# Antibody Fv substitutions against a DUF2190 family protein

The target, a DUF2190 family protein from an Alphaproteobacteria bacterium: MAYQLNLFPANTSLADIAQFASNKLAVSGNLLCAFGIKSDSGQPVNWMAFETGAAAGNEVRFVPTGDAAPDGFTKIGAGEFAIDGATVFLTAFYK

The starting Fv, numbered sequentially along each chain: VH: QVQLVQSGAEVKKPGASVKVSCETSGYTFENSIISWVRQAPGHGLEWMGWIFVERDLTNYAQKLQGRVTMTTDTSTSTAYMELRSLRSDDTAVYYCARLNLDTIALEYWGQGTLVTVSS VL: DIQMTQSPSSVSASVGDRVTITCRASQGISNRLAWFQHKPGKAPKLLIYAASSLQSGVPSRFSGSGSGTDFTLTISSLQPEDFATYYCQQNYDNLGTFGQGTRLEIK

Here is the predicted structure of the unmutated complex.
């Protein structure tokens, strides 16, 4: 299995992250995980890993963890995200 | 303050294995993405792969798939790269490098480890 | 994988010259490109990140430009210590692919 790692600075909006993930899934395969980490200076950095060579063409959405799954979507995983300087808990889904 | 210190030079015969260490300090090791890069004599820099320490995720260059393993030991803040079934064209200087997560670039490099493969 | 192609493969120049090195990606990589200087016996040194941002401690005679697929490293007035091999690296996908290098030599 090969993975493509993409990193997003903390000021990247959730909409932009979701759009990037949707575009990437359409050409690269499945999203493995999406989580926030802290940089060396303590700034939040969001990252994603995409499994290459998998079947794809799907849309990605993020919802608050605990909210209902969007209709027709499959859960990928949940974790902490750093959005607009705040820590939020989101669950990633794909269709 | 960030330092990556690699193990010493190695001389190996074809078919053997080599394991290069990269001891790190000056940052939180668990948040690290460590890349391994090599340069054979007369050639450019060649990316070998990376390891994301916290998630234990690896990705290797396709040409090295099956021959390379990247691991870590968090108790010693050390990354390792093992290359098996060595050939003469694996003779190179091997570098570890850590991604700066603020700039998204390989800012921090080890000093390099010469591995010579000869019969 | 994203392929990075540098040109020229070597350049001969004199102290004080302006030198330009280019790097082309096989697909769009936004501004996710770094430039490195590499001298024999030393680790590569980061010069430019995010296509155009100057790394701390790097002289201002170095500059980077470009986005998408076409990128340029410029040394505005070449100094004796600048004779080295220069590499671009994409960090858009997989944090890995280097250009083949450009060797900068004394004329």
């Amino acid at each position: 299995m090969a993975y493509q790692l993409n990193l997003f600075p903390a000021n990247t909006s959730l909409a932009d992250i979701a759009q990037f993930a949707s575009n990437k899934l359409a050409v690269s395969g499945n999203l493995l995980c999406a989580f926030g980490i802290k940089s060396d200076s303590g700034q939040p950095v969001n990252w994603m890993a995409f499994e290459t060579g998998a079947a794809a063409g799907n849309e990605v959405r993020f919802v608050p963890t605990g909210d209902a799954a969007p209709d027709g979507f499959t859960k990928i995983g949940a974790g902490e995200f750093a959005i607009d300087g705040a820590t939020v808990f989101l669950t990633a889904f794909y269709k | 303050q960030v330092q990556l210190v690699q193990s010493g030079a190695e001389v190996k015969k074809p078919g053997a294995s080599v394991k290069v260490s990269c001891e790190t300090s000056g940052y939180t090791f668990e948040n690290s993405i460590i890349s391994w890069v090599r340069q054979a004599p007369g050639h450019g820099l060649e990316w070998m792969g990376w390891i994301f320490v916290e998630r234990d995720l690896t990705n290797y260059a396709q040409k090295l798939q099956g021959r390379v393993t990247m691991t870590t030991d968090t108790s010693t803040s050390t990354a390792y790269m093992e290359l098996r079934s060595l050939r003469s064209d694996d003779t190179a200087v091997y570098y570890c490098a850590r991604l700066n997560l603020d700039t998204i670039a390989l800012e921090y490099w080890g000093q390099g480890t010469l591995v010579t493969v000869s019969s | 994988d994203i392929q990075m192609t540098q040109s020229p493969s070597s350049v001969s120049a004199s102290v004080g010259d302006r030198v330009t090195i280019t790097c082309r990606a096989s697909q769009g990589i936004s501004n996710r490109l770094a430039w490195f200087q590499h001298k024999p016996g030393k680790a590569p040194k980061l010069l430019i990140y995010a296509a155009s941002s100057l790394q701390s401690g790097v002289p201002s005679r170095f500059s980077g430009s470009g986005s998408g697929t076409d990128f340029t490293l410029t040394i505005s007035s070449l100094q004796p210590e600048d004779f080295a091999t220069y590499y671009c690296q994409q960090n858009y996908d997989n944090l890995g692919t280097f250009g083949q290098g450009t060797r900068l030599e004394i004329k």

The structures and binding effects here, however plausible, are computed rather than measured.

## VL N31->S and VL R32->Y

How do these substitutions alter recognition of the target? Predicted recognition is essentially unchanged, so the starting Fv remains the working design. In CDR-L1, position 31 makes no lasting contact either way. Y32 trades arginine's hydrogen bond to the target's L7 backbone for packing against P9, perhaps an even exchange.

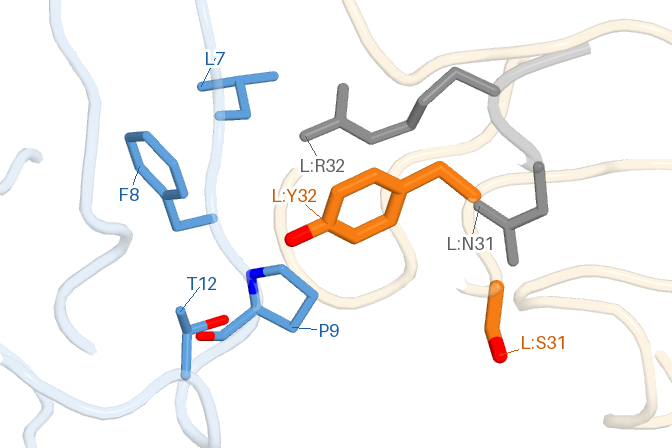
VL R32->Y and N31->S near target L7 and P9, with old side chains gray, new ones orange and target residues blue. Here and below, any dashes link polar atoms that lie close in one sampled model; a bond that most other predictions lack is treated as absent in the text.

## VH R98->N and VH D102->L

Does this variant cost any binding? Yes, predicted binding falls. In CDR-H3, R98 forms a salt bridge with target D40, and D102 hydrogen-bonds to target S39 and S41. The variant cannot be placed reliably, possibly because this polar loop needs those charged partners.

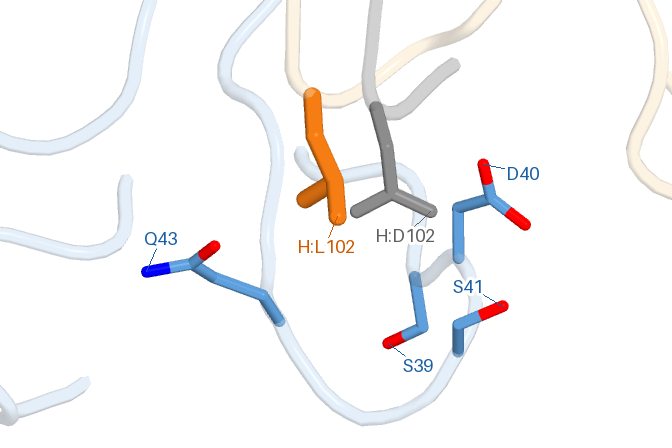
VH D102->L near target S39, D40 and S41.

## VH I33->M and VL Y92->Q

Does this pair leave affinity intact? Yes, modelled affinity holds, and the working design stays. In CDR-H1, M33 keeps isoleucine's contact with target L5 but loses L7. In CDR-L3, Q92 gives up packing on target F20 and a backbone hydrogen bond to N6. Apparently these contacts are dispensable here.

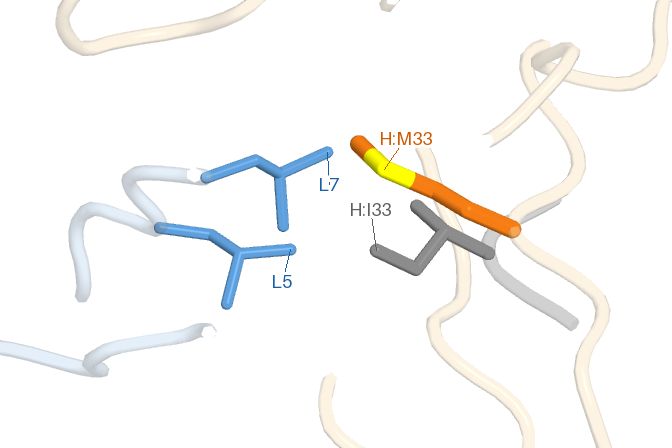
VH I33->M beside target L5 and L7.

## VH N59->Q and VL Y92->F

Which way does binding move? Neither way appreciably, by prediction, so neither substitution is kept. The longer Q59 in CDR-H2 replaces a hydrogen bond to the target's Y3 backbone with packing on Y3 and Q4. F92 still meets target F20, suggesting that tyrosine's hydroxyl is unnecessary.

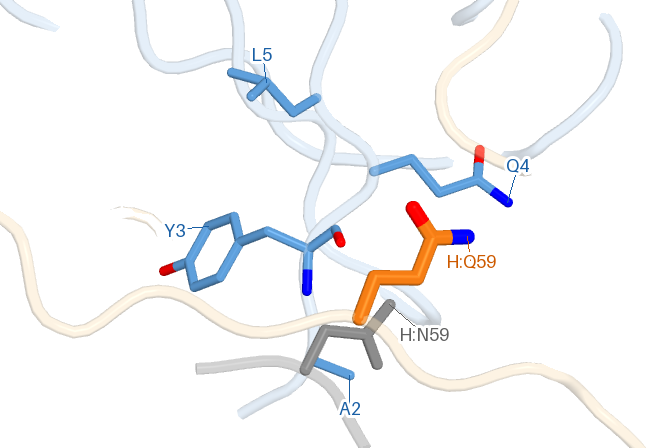
VH N59->Q beside target Y3 and Q4.

## VH T58->D and VL Y92->M

Should we worry about these substitutions? No, binding is expected to stay level, and the working design stands. VH position 58 only grazes target Y3 either way, while M92 supplies another hydrophobic surface for target F20.

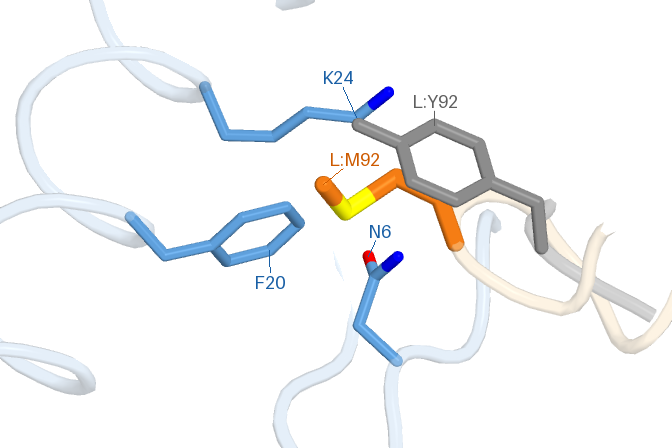
VL Y92->M near target N6, F20 and K24.

## VH D102->F and VH I104->V

Which binds more tightly, this variant or the working design? The working design is predicted to. F102 cannot offer aspartate's side-chain hydrogen bonds, and valine shortens the CDR-H3 residue resting on target L7. No dependable bound structure emerges, and either substitution could be responsible.

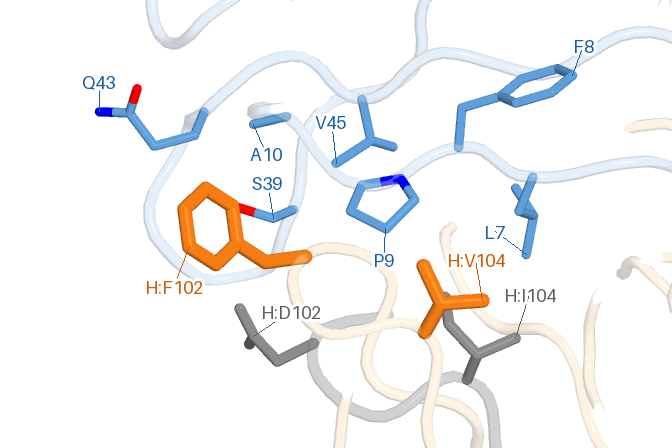
VH D102->F and I104->V near target L7, S39 and V45.

## VH N31->P and VH D102->S

What happens to recognition here? Predicted recognition worsens, and the binding geometry becomes uncertain. Proline constrains CDR-H1 where N31 only brushes target K38, while S102 is polar but short and uncharged. Repeated losses implicate D102, though it never changes alone.

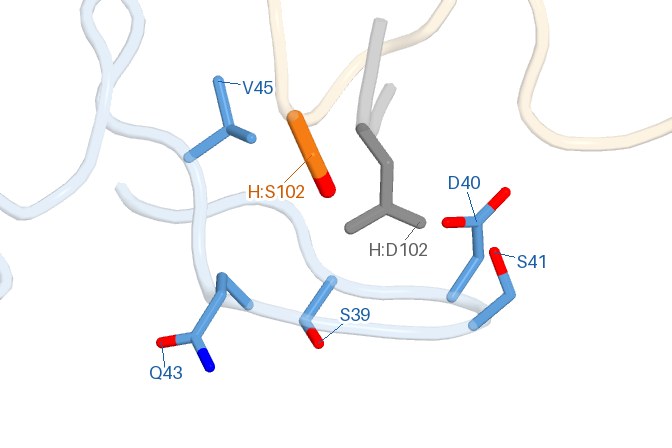
VH D102->S near target S39, D40 and S41.

## VH N31->D and VH R55->E

Is there a cost in binding? No, predicted binding improves greatly, and this variant becomes the working design. D31 turns a glancing contact with target K38 into a salt bridge. In CDR-H2, E55 also pairs with K38 while retaining arginine's packing on target W47, and the existing VH E54 joins in. Surrounding the lysine with negative charge probably explains the gain, though the shares of the two substitutions are unknown.

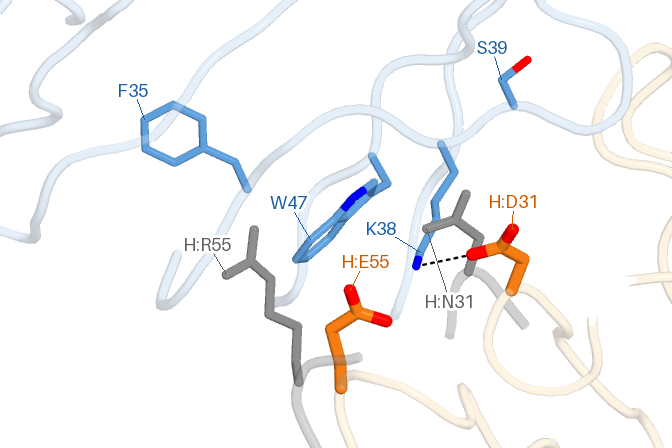
VH R55->E and N31->D around target K38 and W47.

## VH I33->T and VL Y92->E

Does affinity survive these substitutions? No, computed affinity drops sharply. T33 leaves target L5 and L7, E92 leaves F20, and the VH D31 salt bridge disappears. Glutamine at VL 92 also loses F20 without penalty, so the smaller, polar T33 or the new charge is a likelier cause.

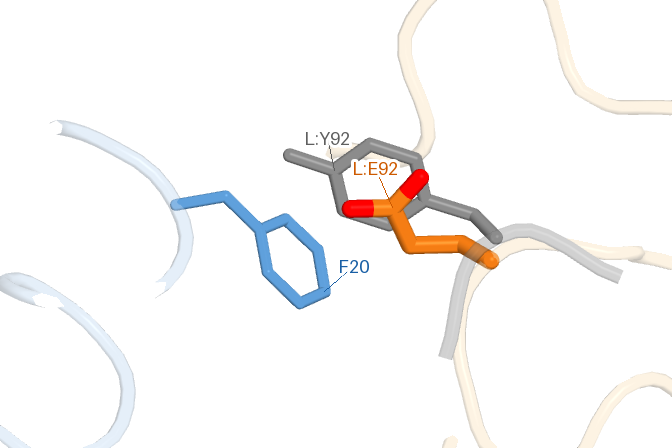
VL Y92->E beside target F20.

## VH I33->R and VL N94->S

In which direction does binding shift? Steeply downward in the prediction, with no reliable placement. Arginine brings charge to a position facing hydrophobic target L5 and L7. Serine shortens a CDR-L3 residue that packs on target Q4 and hydrogen-bonds to the L5 backbone. Either could disrupt the fit.

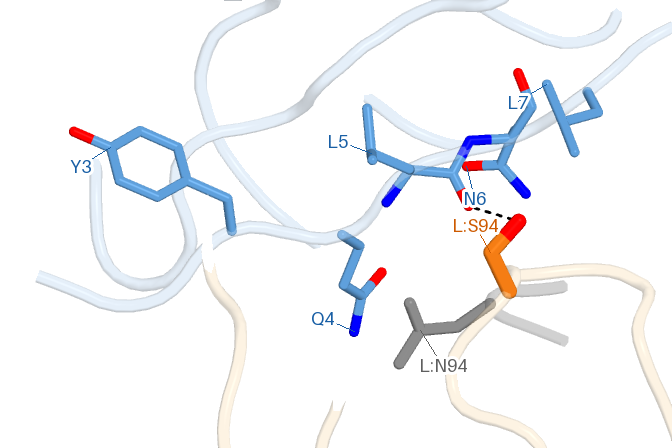
VL N94->S beside target Q4 and L5.

## VH N100->E and VH L101->Y

Is this pair cause for concern? No, it is predicted to enhance binding, and both substitutions enter the working design. Y101 keeps leucine's contacts with target K38, S39 and D40, including the backbone hydrogen bond, and also reaches L7 and V45. VH D102 gains a hydrogen bond to the target's G42 backbone. E100 puts negative charge near target D40, which asparagine only skims, so the larger aromatic side chain seems the likelier benefit.

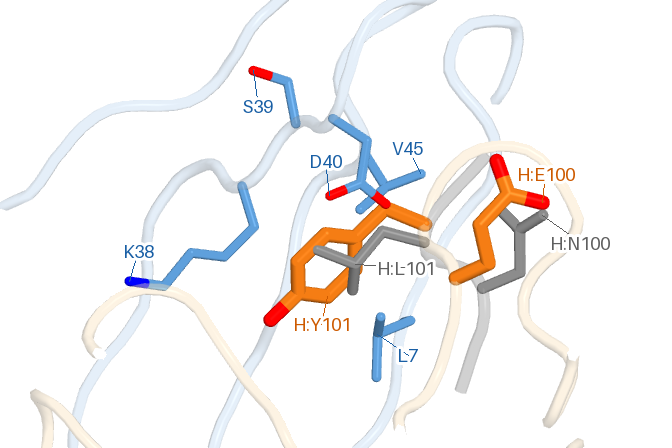
VH L101->Y and N100->E near target L7, K38, D40 and V45.

## VH E54->D and VH D102->Q

Does this variant or the working design bind more tightly? The working design, by a wide predicted margin. D54 keeps its charge but loses the salt bridge to target K38, presumably for lack of reach. Q102 shifts its hydrogen bond from the target's G42 backbone to Q43, and VH Y101 loses its bond to D40.

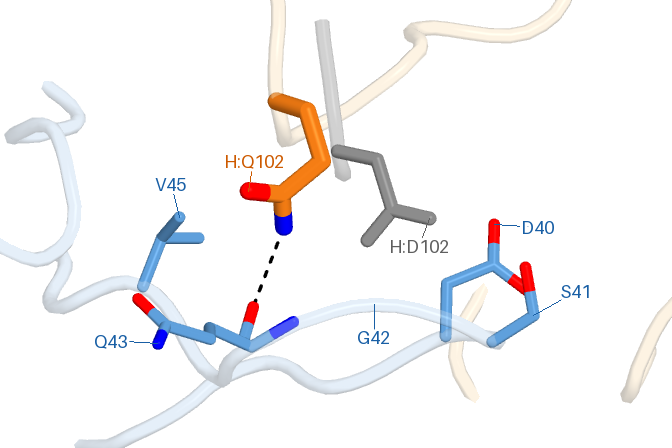
VH D102->Q near target G42 and Q43.

## VH Y101->Q and VL Y92->F

How does recognition respond? It is predicted to worsen markedly, leaving no trustworthy bound structure. Glutamine removes the ring lying against target L7, V45 and K38 through D40. Since F92, which can still offer target F20 a ring, is tolerated in an earlier variant, suspicion falls on Q101.

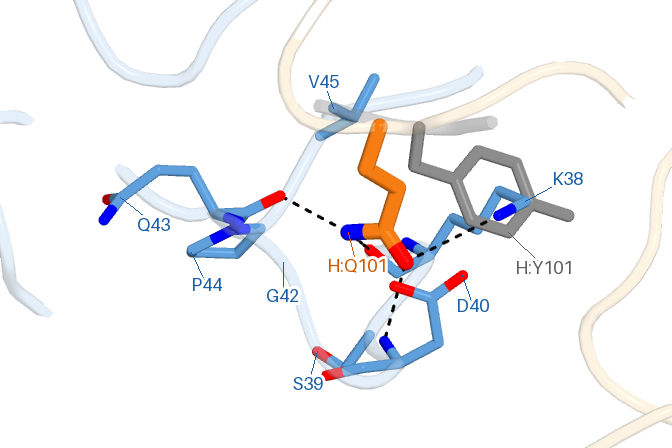
VH Y101->Q near target K38, D40 and V45.

## VH E54->P and VH I104->L

Do these substitutions cost binding? Yes, modelled binding weakens. P54 touches target K38 but cannot pair with its charge, and the VH E55 salt bridge goes too. L104 preserves isoleucine's contacts with target L7, P9 and V45, which points toward the proline.

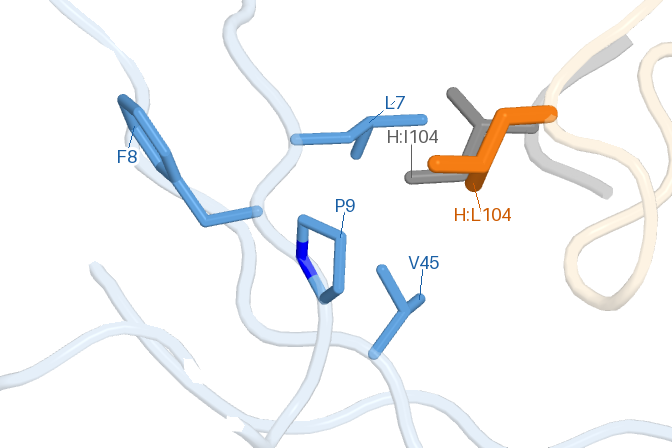
VH I104->L beside target L7, P9 and V45.

## VH T58->S and VL L95->K

Is affinity preserved? No, predicted affinity falls substantially. VH position 58 remains peripheral, but K95 in CDR-L3 abandons leucine's packing on target L5 and L7, and the VH D31 salt bridge is lost. Lysine probably suits this hydrophobic patch poorly.

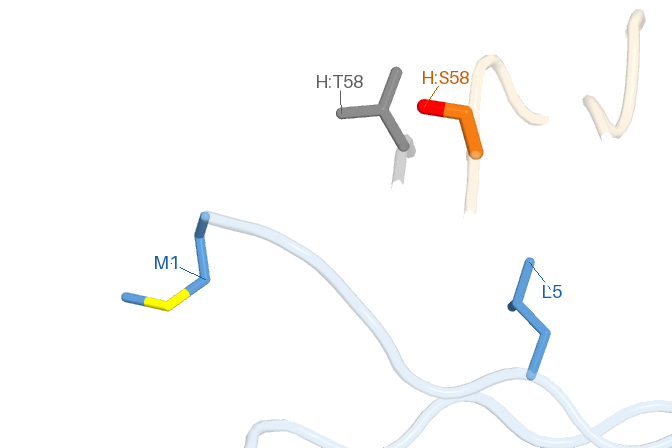
VH T58->S near target M1 and L5.

## VH Y101->I and VL R32->K

Which direction does binding take? Sharply downward, according to the prediction. K32 retains the hydrogen bond to the target's L7 backbone. I101, however, loses target L7, S39 and the backbone bond to D40, suggesting that hydrophobicity alone cannot replace tyrosine's shape.

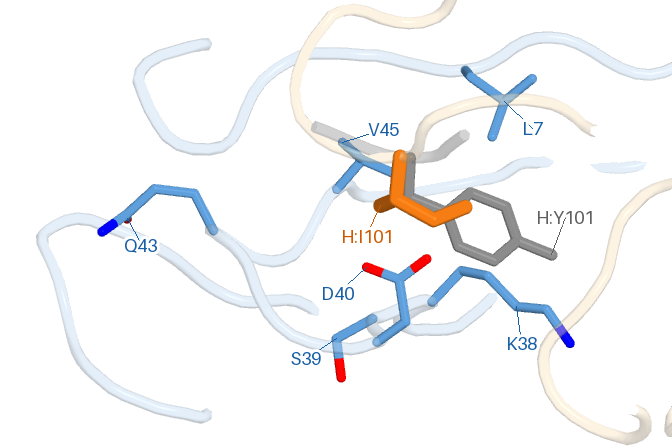
VH Y101->I near target L7, S39, D40 and V45.

## VH L57->P and VL Y92->S

Should this variant worry us? Yes, binding is predicted to be much worse, and its position on the target is unresolved. Proline replaces a CDR-H2 leucine resting on target Y3 and may distort the loop. Serine removes most of the side chain facing target F20. Their effects cannot be separated.

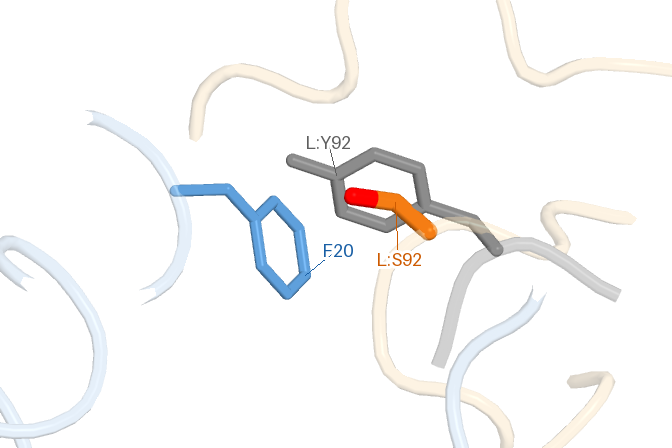
VL Y92->S beside target F20.

## VH L57->V and VH L99->Y

Which holds the target more tightly, this variant or the working design? The working design, by far, in the prediction. V57 loses target Y3, and Y99 loses leucine's faint contact with L7 and D40. Hydrogen bonds from VH Y101 and D102 also vanish, perhaps because the bulkier Y99 shifts CDR-H3.

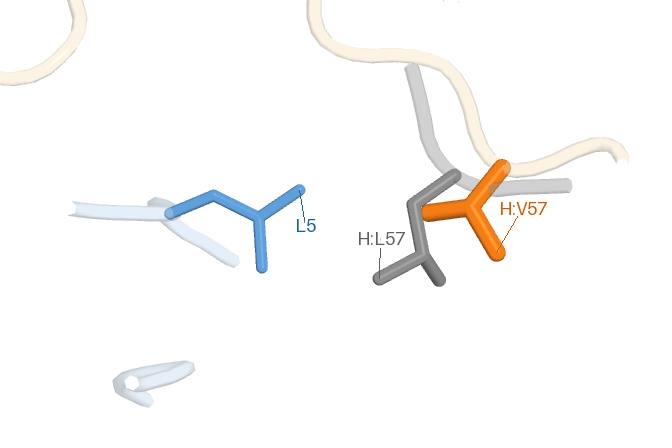
VH L57->V near target L5, with the old binder overlaid on the new pose.

## What the target wants from a binder

The best design carries VH N31->D, R55->E, N100->E and L101->Y, and is predicted to bind far better than the start: VH: QVQLVQSGAEVKKPGASVKVSCETSGYTFEDSIISWVRQAPGHGLEWMGWIFVEEDLTNYAQKLQGRVTMTTDTSTSTAYMELRSLRSDDTAVYYCARLEYDTIALEYWGQGTLVTVSS VL: DIQMTQSPSSVSASVGDRVTITCRASQGISNRLAWFQHKPGKAPKLLIYAASSLQSGVPSRFSGSGSGTDFTLTISSLQPEDFATYYCQQNYDNLGTFGQGTRLEIK

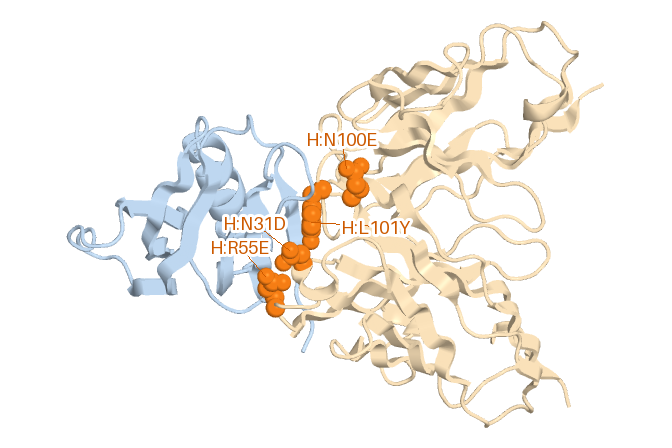
The final complex, with the target pale blue, the binder pale orange and changed side chains as orange spheres.

The predictions favor acidic residues around target K38: VH D31, E54 and E55, with glutamate's reach at 54. In CDR-H3 they favor R98 opposite target D40, a broad aromatic Y101 extending to L7 and V45, and D102 against the polar loop. VH E100 is carried along without evidence of its own benefit.

Target L5 and L7 appear to want hydrophobic partners at VH 33, VH 104 and VL 95, while VH L57 covers Y3 and VL N94 hydrogen-bonds to the target's backbone. VL 92 is more forgiving, accepting phenylalanine, methionine or glutamine in the starting design.

Because substitutions come in pairs, individual effects remain inferences. Still, the predictions argue against polar or charged residues at VH 33 and VL 95, proline in CDR-H2, smaller side chains at VH 101, and replacing VH D102.